# A nanobody against an Erysipelotrichaceae head-tail adaptor protein

The target is a head-tail adaptor protein from Erysipelotrichaceae.

Target sequence: MEGEVPVRYDTRVELIHQEPGAYDPLTGNYADAVEVSKTVWADVTDTGLQEKALIGGKAGEDSRTVRLQQKPDFQFEKVCIDGKLYQIDTVRRYRIRETLYVSRVST

Starting nanobody, numbered sequentially: QVQLVESGGGLVQPGGSLRLSCAASGFTLRNYIMSWVRQAPGEGFEWVSSIGGLGNTRDGDSAKGRFTTSRDDAKNTLYLQMSNLQPEDTGVYYCATGDGFYYDGEYDSWGQGTQVTVSS

Backbone model:
């Protein structure tokens, strides 16, 4: 296929699962949220304007396309790339692979 | 194991409406691109509609203006609201993981289908 670029999977990415902390009825407070993560190797590129339009993303938004070698066997809601936190907008799954379309979480 | 179960099909008269459901189990459909695909008797598969994680939809020519795809992530369920049904909409309707959004799109998992028959 024309335009096919080799996917190199050379970027470390953290897949992050976060659960709210348990409520403690004795104190009336919630414990701190529990974060569990798994580091995987992925191919990461900037999401182009045509792709953003297809997935409903906003122009000017910091958006990345994260390609995983395998479907993760790990629940996660956020992704960390190079110290920056991204939320998952759309997941494309086919055969053994997943592609995550993610956007920067506002601070 | 991923399982998709379609329901809500039936016999309707021309001009009628139906809402199809697709209950997912074995994975959480939140954020995944999901599609509706149909097959008329003796025909190949025809892409009907797809929905992305942000709620955006793309519709095939047969669906434009008449069908609305939606999802309820809390119920892990995909819906297809069909209106103004015509005899050419007759067929088996499937939901699938994967899409017709992309040029080289491919469906990964799909259900058994639900029959829609539009006849007077």
């Amino acid at each position: 296929m024309e335009g096919e670029v080799p996917v190199r999977y050379d970027t470390r990415v953290e897949l992050i699962h976060q659960e709210p902390g348990a409520y403690d009825p004795l104190t009336g407070n919630y414990a701190d949220a529990v974060e569990v993560s798994k580091t995987v190797w992925a191919d990461v590129t900037d999401t182009g304007l045509q792709e953003k339009a297809l997935i409903g993303g906003k122009a000017g938004e910091d958006s990345r396309t994260v390609r995983l070698q395998q479907k993760p066997d790990f629940q996660f809601e956020k992704v960390c790339i190079d110290g920056k936190l991204y939320q998952i907008d759309t997941v494309r799954r086919y055969r053994i692979r997943e592609t995550l379309y993610v956007s920067r979480v506002s601070t | 194991q991923v399982q998709l179960v379609e329901s809500g099909g039936g016999l309707v008269q021309p001009g009628g409406s139906l809402r199809l459901s697709c209950a997912a189990s074995g994975f959480t459909l939140r954020n995944y691109i999901m599609s509706w695909v149909r097959q008329a008797p003796g025909e190949g598969f025809e892409w009907v509609s797809s929905i992305g994680g942000l709620g955006n939809t793309r519709d095939g020519d047969s669906a434009k203006g008449r069908f609305t795809t939606s999802r309820d992530d809390a119920k892990n369920t995909l819906y297809l609201q069909m209106s103004n049904l015509q005899p050419e909409d007759t067929g088996v309707y499937y939901c699938a993981t994967g899409d017709g959004f992309y040029y080289d799109g491919e469906y990964d998992s799909w259900g058994q289908g639900t029959q829609v028959t539009v006849s007077s």

Nothing here was measured: all structures and effects on binding are computed predictions.

## Contacts along the three binding loops

The first variant combines N31->D in CDR1 with G52->Y in CDR2. Predicted affinity is badly compromised. Binder N31 hydrogen-bonds to the backbone of target I88 and pairs backbone to backbone with V91, while binder G52 grazes target T90. The variant cannot be placed reliably, and either the new charge or the new ring could be responsible.

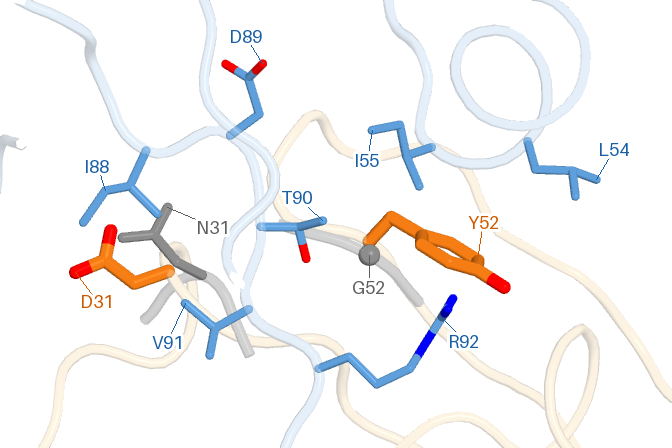
N31->D and G52->Y near target I88, T90 and V91, with old side chains gray, new ones orange and target residues blue. Only one of the repeated predictions is pictured each time, with dashes for its possible hydrogen bonds; the description keeps to bonds found in a majority of the models.

For predicted binding, L54->F with D108->E is highly detrimental. In the current lead, still the starting design, binder L54 rests against target G56 and D89, and CDR3's D108 forms a salt bridge with target K71. Glutamate keeps that charge but reaches farther, so geometry may matter, though no dependable complex emerges to show it.

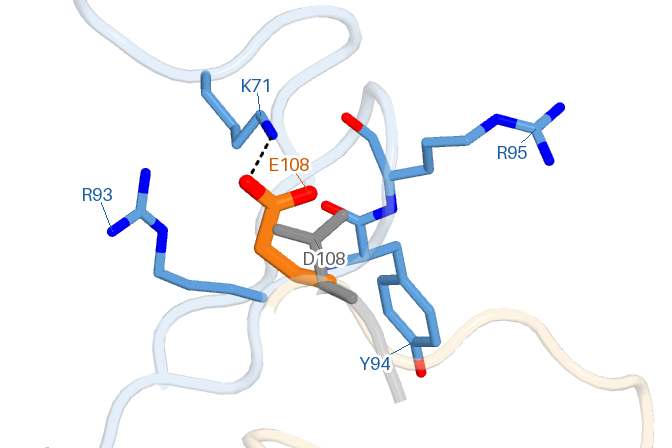
D108->E beside target K71, R93, Y94 and R95.

In the L54->G and F101->Y variant, the modelled interaction is greatly weakened and its arrangement uncertain. Glycine removes the side chain that meets target G56 and D89. Tyrosine adds a hydroxyl to a CDR3 ring that only brushes the target's own L54.

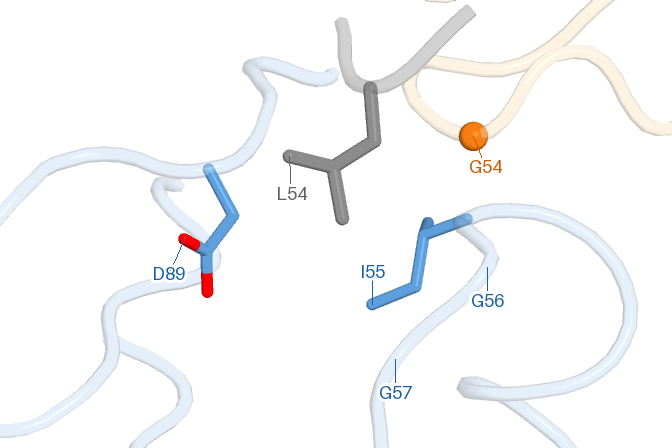
L54->G beside target I55, G56, G57 and D89.

Pairing Y32->K with N56->M gives a large predicted loss, with no settled binding position. Binder Y32 lies against target V91 and R93 and hydrogen-bonds to R93 and E98, so lysine would put like charges together. Methionine lacks the amide of binder N56, which hydrogen-bonds to the backbone of target L54.

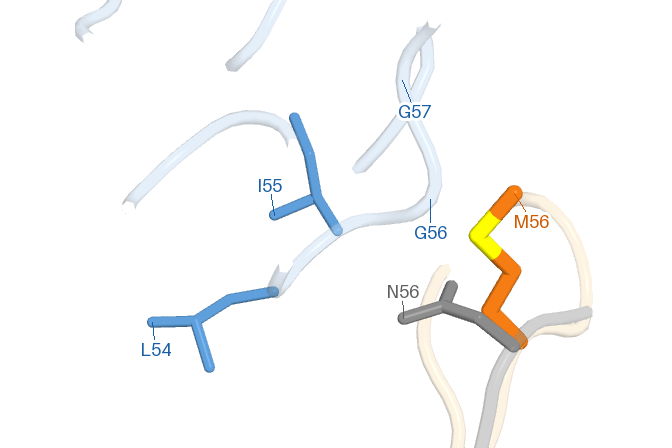
N56->M near target L54, I55 and G56, overlaid on the current lead's pose.

The N31->E and D108->W variant is predicted to bind far worse than the current lead. Its contacts are unresolved, but tryptophan cannot form the salt bridge to target K71 and needs more room beside R93, Y94 and R95. Glutamate again makes binder position 31 acidic.

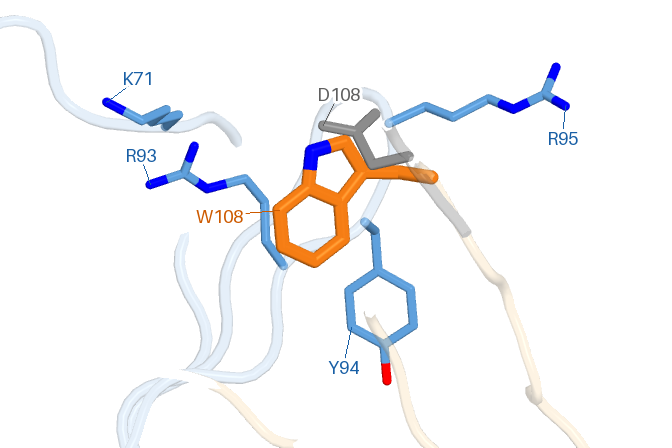
D108->W beside target K71, R93, Y94 and R95.

When you put Y32->N and N56->L into the binder, expected affinity falls steeply and the docking becomes unreliable. Asparagine offers little of tyrosine's broad surface to target V91 and R93. Leucine is about the size of binder N56 but has no side-chain hydrogen bond for the target backbone.

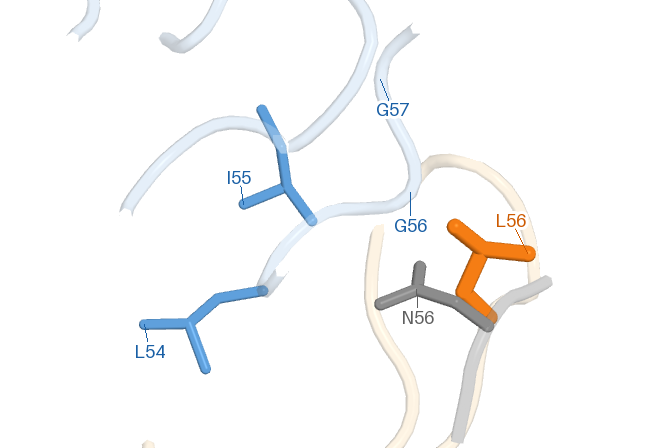
N56->L near target L54, I55 and G56, overlaid on the current lead's pose.

## The CDR2 leucine and its surroundings

With L54->W and T97->H, predicted affinity is severely compromised. Both replacements add rings, one by target G56 and D89, the other where CDR3 skims target R93. Crowding is plausible, but there is no trustworthy structure to check.

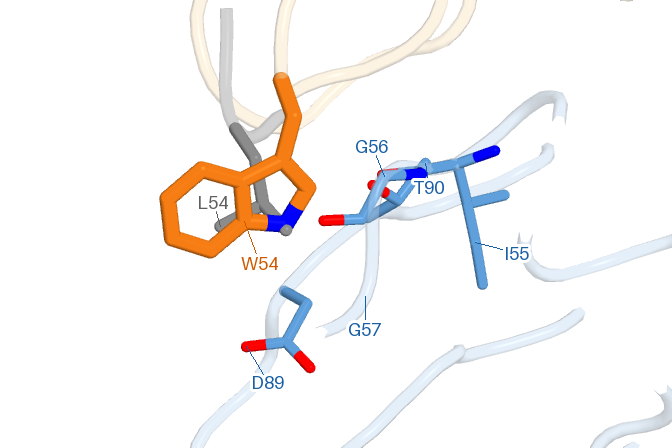
L54->W beside target I55, G56, D89 and T90.

F27->W with L54->G is detrimental to predicted binding, though less so than the earlier pairs. Binder F27, in CDR1, has no lasting target contact, and glycine again strips away the leucine. With the complex poorly defined, the milder loss goes unexplained.

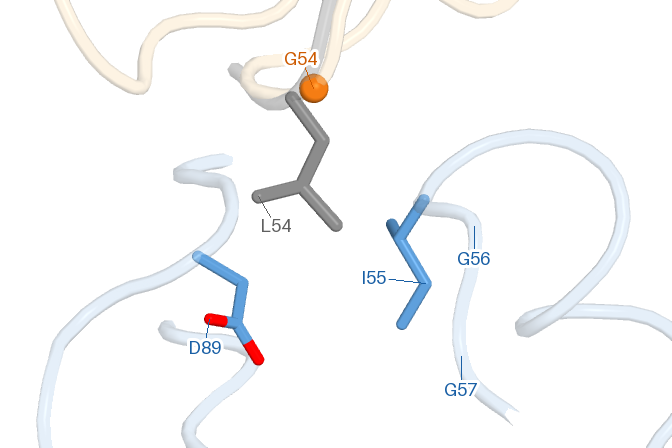
L54->G next to target I55, G56, G57 and D89.

In the L54->Y and G98->R variant, the computed interaction is much weaker and has no clear geometry. Arginine at CDR3 position 98 would bring positive charge close to target R93. Three aromatics and glycine have now fared poorly at binder position 54, suggesting that a medium aliphatic side chain suits it, though each came with a second replacement.

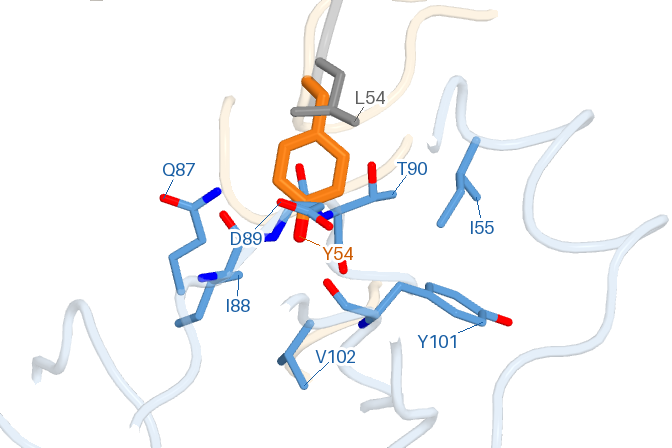
L54->Y near target I55, D89 and T90, overlaid on the current lead's pose.

## CDR1 and the target strand around V91

For N31->K with N56->L, the prediction is a heavy loss and an uncertain placement. Both binder asparagines hydrogen-bond to target backbone, at I88 and L54 respectively. Lysine may be too long to keep the first bond, and leucine cannot make the second with its side chain.

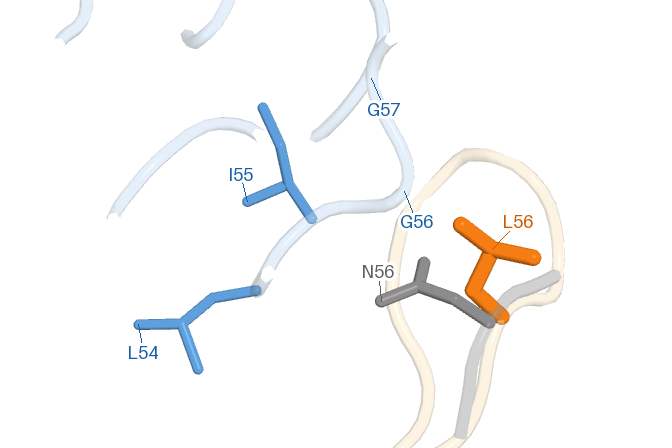
N56->L beside target L54, I55 and G56, overlaid on the current lead's pose.

The N31->R and R58->S variant is predicted to bind better, and becomes the current lead. The nanobody shifts, and R31 trades the bond to target I88 for one to the backbone of F76. Its own backbone bonds to target T90 and still pairs with V91. Arginine's reach and multiple hydrogen-bond donors may count for more than charge alone, given the lysine variant.

CDR2's S58 now sits against target L54, which the old arginine only grazed. Binder I33, S50 and N56 also close in on that leucine, although N56 loses its hydrogen bond there. Either replacement could drive the gain.

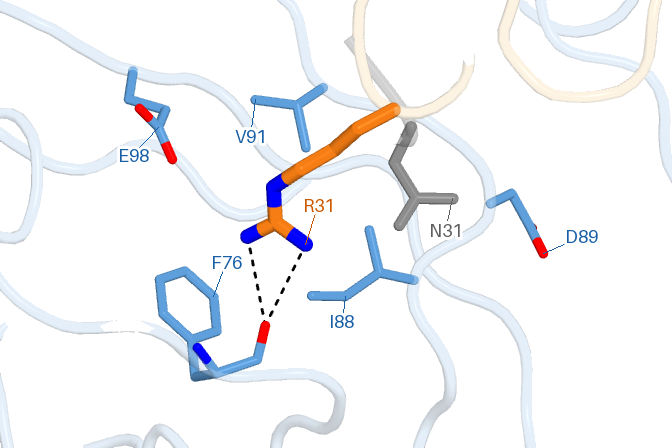
N31->R among target F76, I88, D89, V91 and E98.

When you put R31->G and G52->E into this new lead, predicted affinity drops sharply and no convincing complex forms. Glycine gives up the reach to target F76. Glutamate places a charge near target L54 and T90, where it may find no partner.

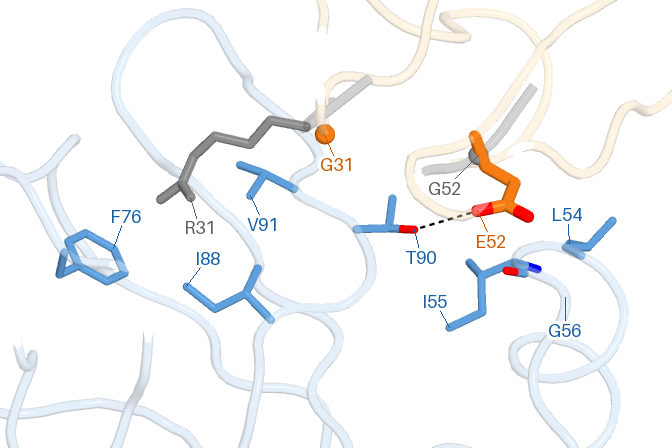
R31->G and G52->E near target L54, F76, T90 and V91.

## CDR3 and the patch around target L54

Predicted affinity for E106->L with Y107->W is heavily compromised. Binder E106 leans on target Y94 and forms a salt bridge with R97, which leucine cannot do. Tryptophan enlarges a residue that scarcely reaches target R95. The new contacts are too uncertain to separate the two effects.

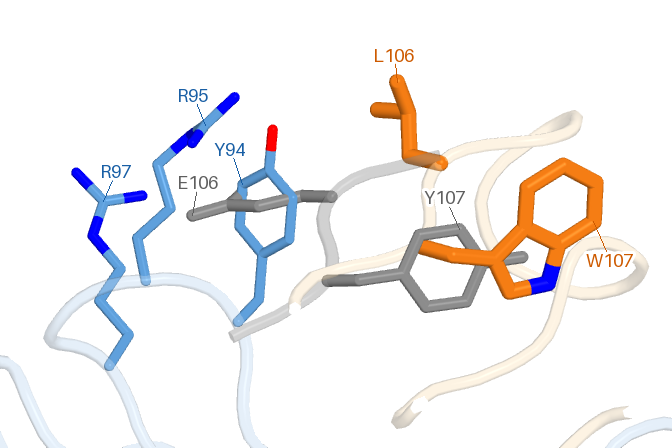
E106->L and Y107->W beside target Y94, R95 and R97.

For predicted binding, S50->G with Y103->G is beneficial, and both replacements join the current lead. Binder position 50 loses most of its contact with target L54, and position 103 has no persistent target contact before or after. The contacts do not explain this gain.

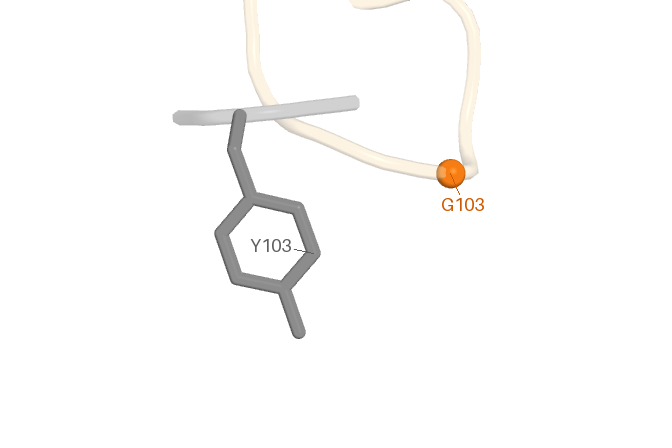
Y103->G with the old binder overlaid on the new pose and no target residue close enough to draw.

In the G52->D and Y107->R variant, the modelled interaction is drastically weakened, leaving the pose in doubt. Aspartate puts a short, charged side chain near hydrophobic target L54, while arginine could repel target R95.

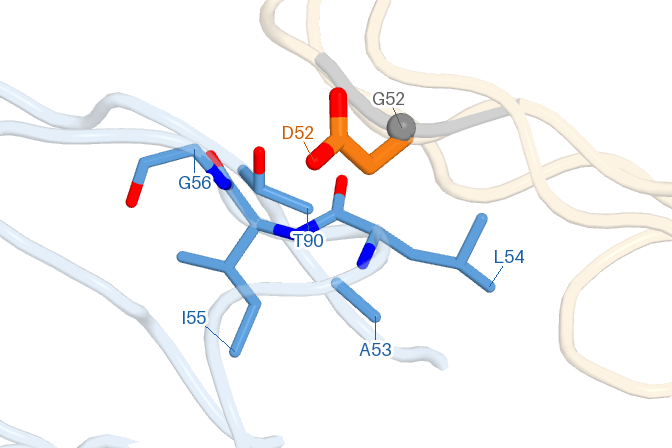
G52->D near target L54, I55 and T90, overlaid on the current lead's pose.

G52->R with G105->H brings a predicted gain, and both are kept. Where glycine made only glancing contact, binder R52 lies against target L54, I55 and T90. Its long, flexible stem may cover this patch while holding the charge clear, which could distinguish it from the acids and rigid tyrosine tried here. H105, like the glycine before it, has no stable target contact, but a contribution cannot be excluded.

Binder N56 now hydrogen-bonds to the backbones of target A53 and L54, and binder I33 gains contact with target V91. In exchange, the binder gives up contacts from its L54 to target G56 and its S58 to target L54, plus a salt bridge from its D99 to target R92.

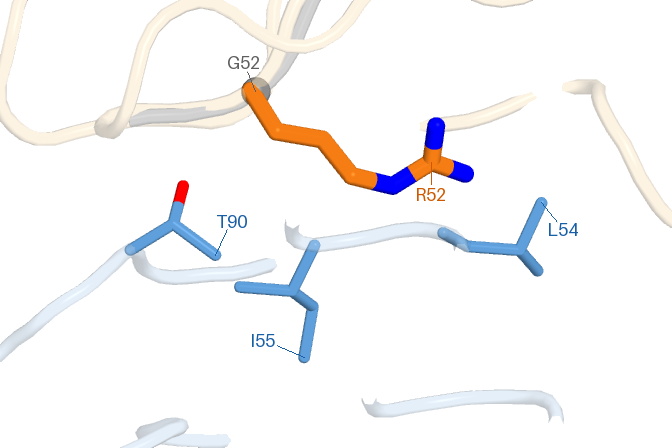
G52->R beside target L54, I55 and T90.

## What this target wants from a binder

The best design carries N31->R, S50->G, G52->R, R58->S, Y103->G and G105->H. It is predicted to bind far better than the start, with a confidently modelled interface.

Final sequence: QVQLVESGGGLVQPGGSLRLSCAASGFTLRRYIMSWVRQAPGEGFEWVSGIRGLGNTSDGDSAKGRFTTSRDDAKNTLYLQMSNLQPEDTGVYYCATGDGFYGDHEYDSWGQGTQVTVSS

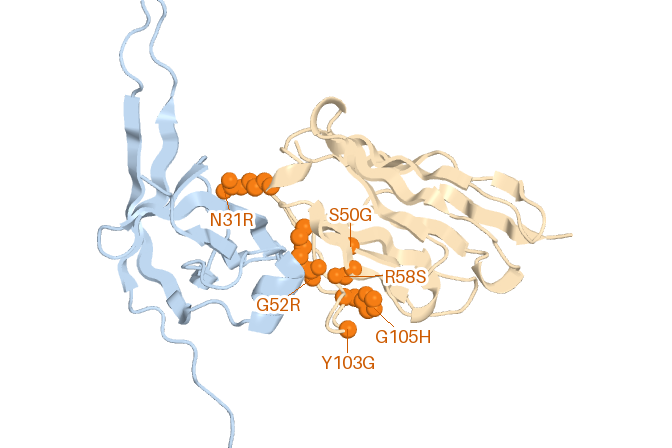
The whole final complex, with the target pale blue, the binder pale orange and side chains that differ from the start as orange spheres.

The predictions favor a CDR1 that pairs with the backbone of target V91 through positions 31 and 33. Arginine at 31 reaches target F76, tyrosine at 32 covers V91 and R93, and isoleucine at 33 rests along T90 to R92.

In CDR2, they favor arginine at 52 across target L54, I55 and T90, leucine at 54 against target I55 and D89, and asparagine at 56 for bonds to the target backbone.

In CDR3, acids complement a basic surface: binder D104 pairs with target R92 and D108 with K71, while E106 lies against target Y94. Binder Y102 adds a hydrogen bond to target E51.

The predictions disfavor acids at binder positions 31 and 52, aromatics or glycine at 54, and hydrophobic side chains at 56. They also argue against replacing Y32, E106 or D108, or adding arginine at 98 or 107. Every variant changes two residues, so these position-by-position preferences remain inferences.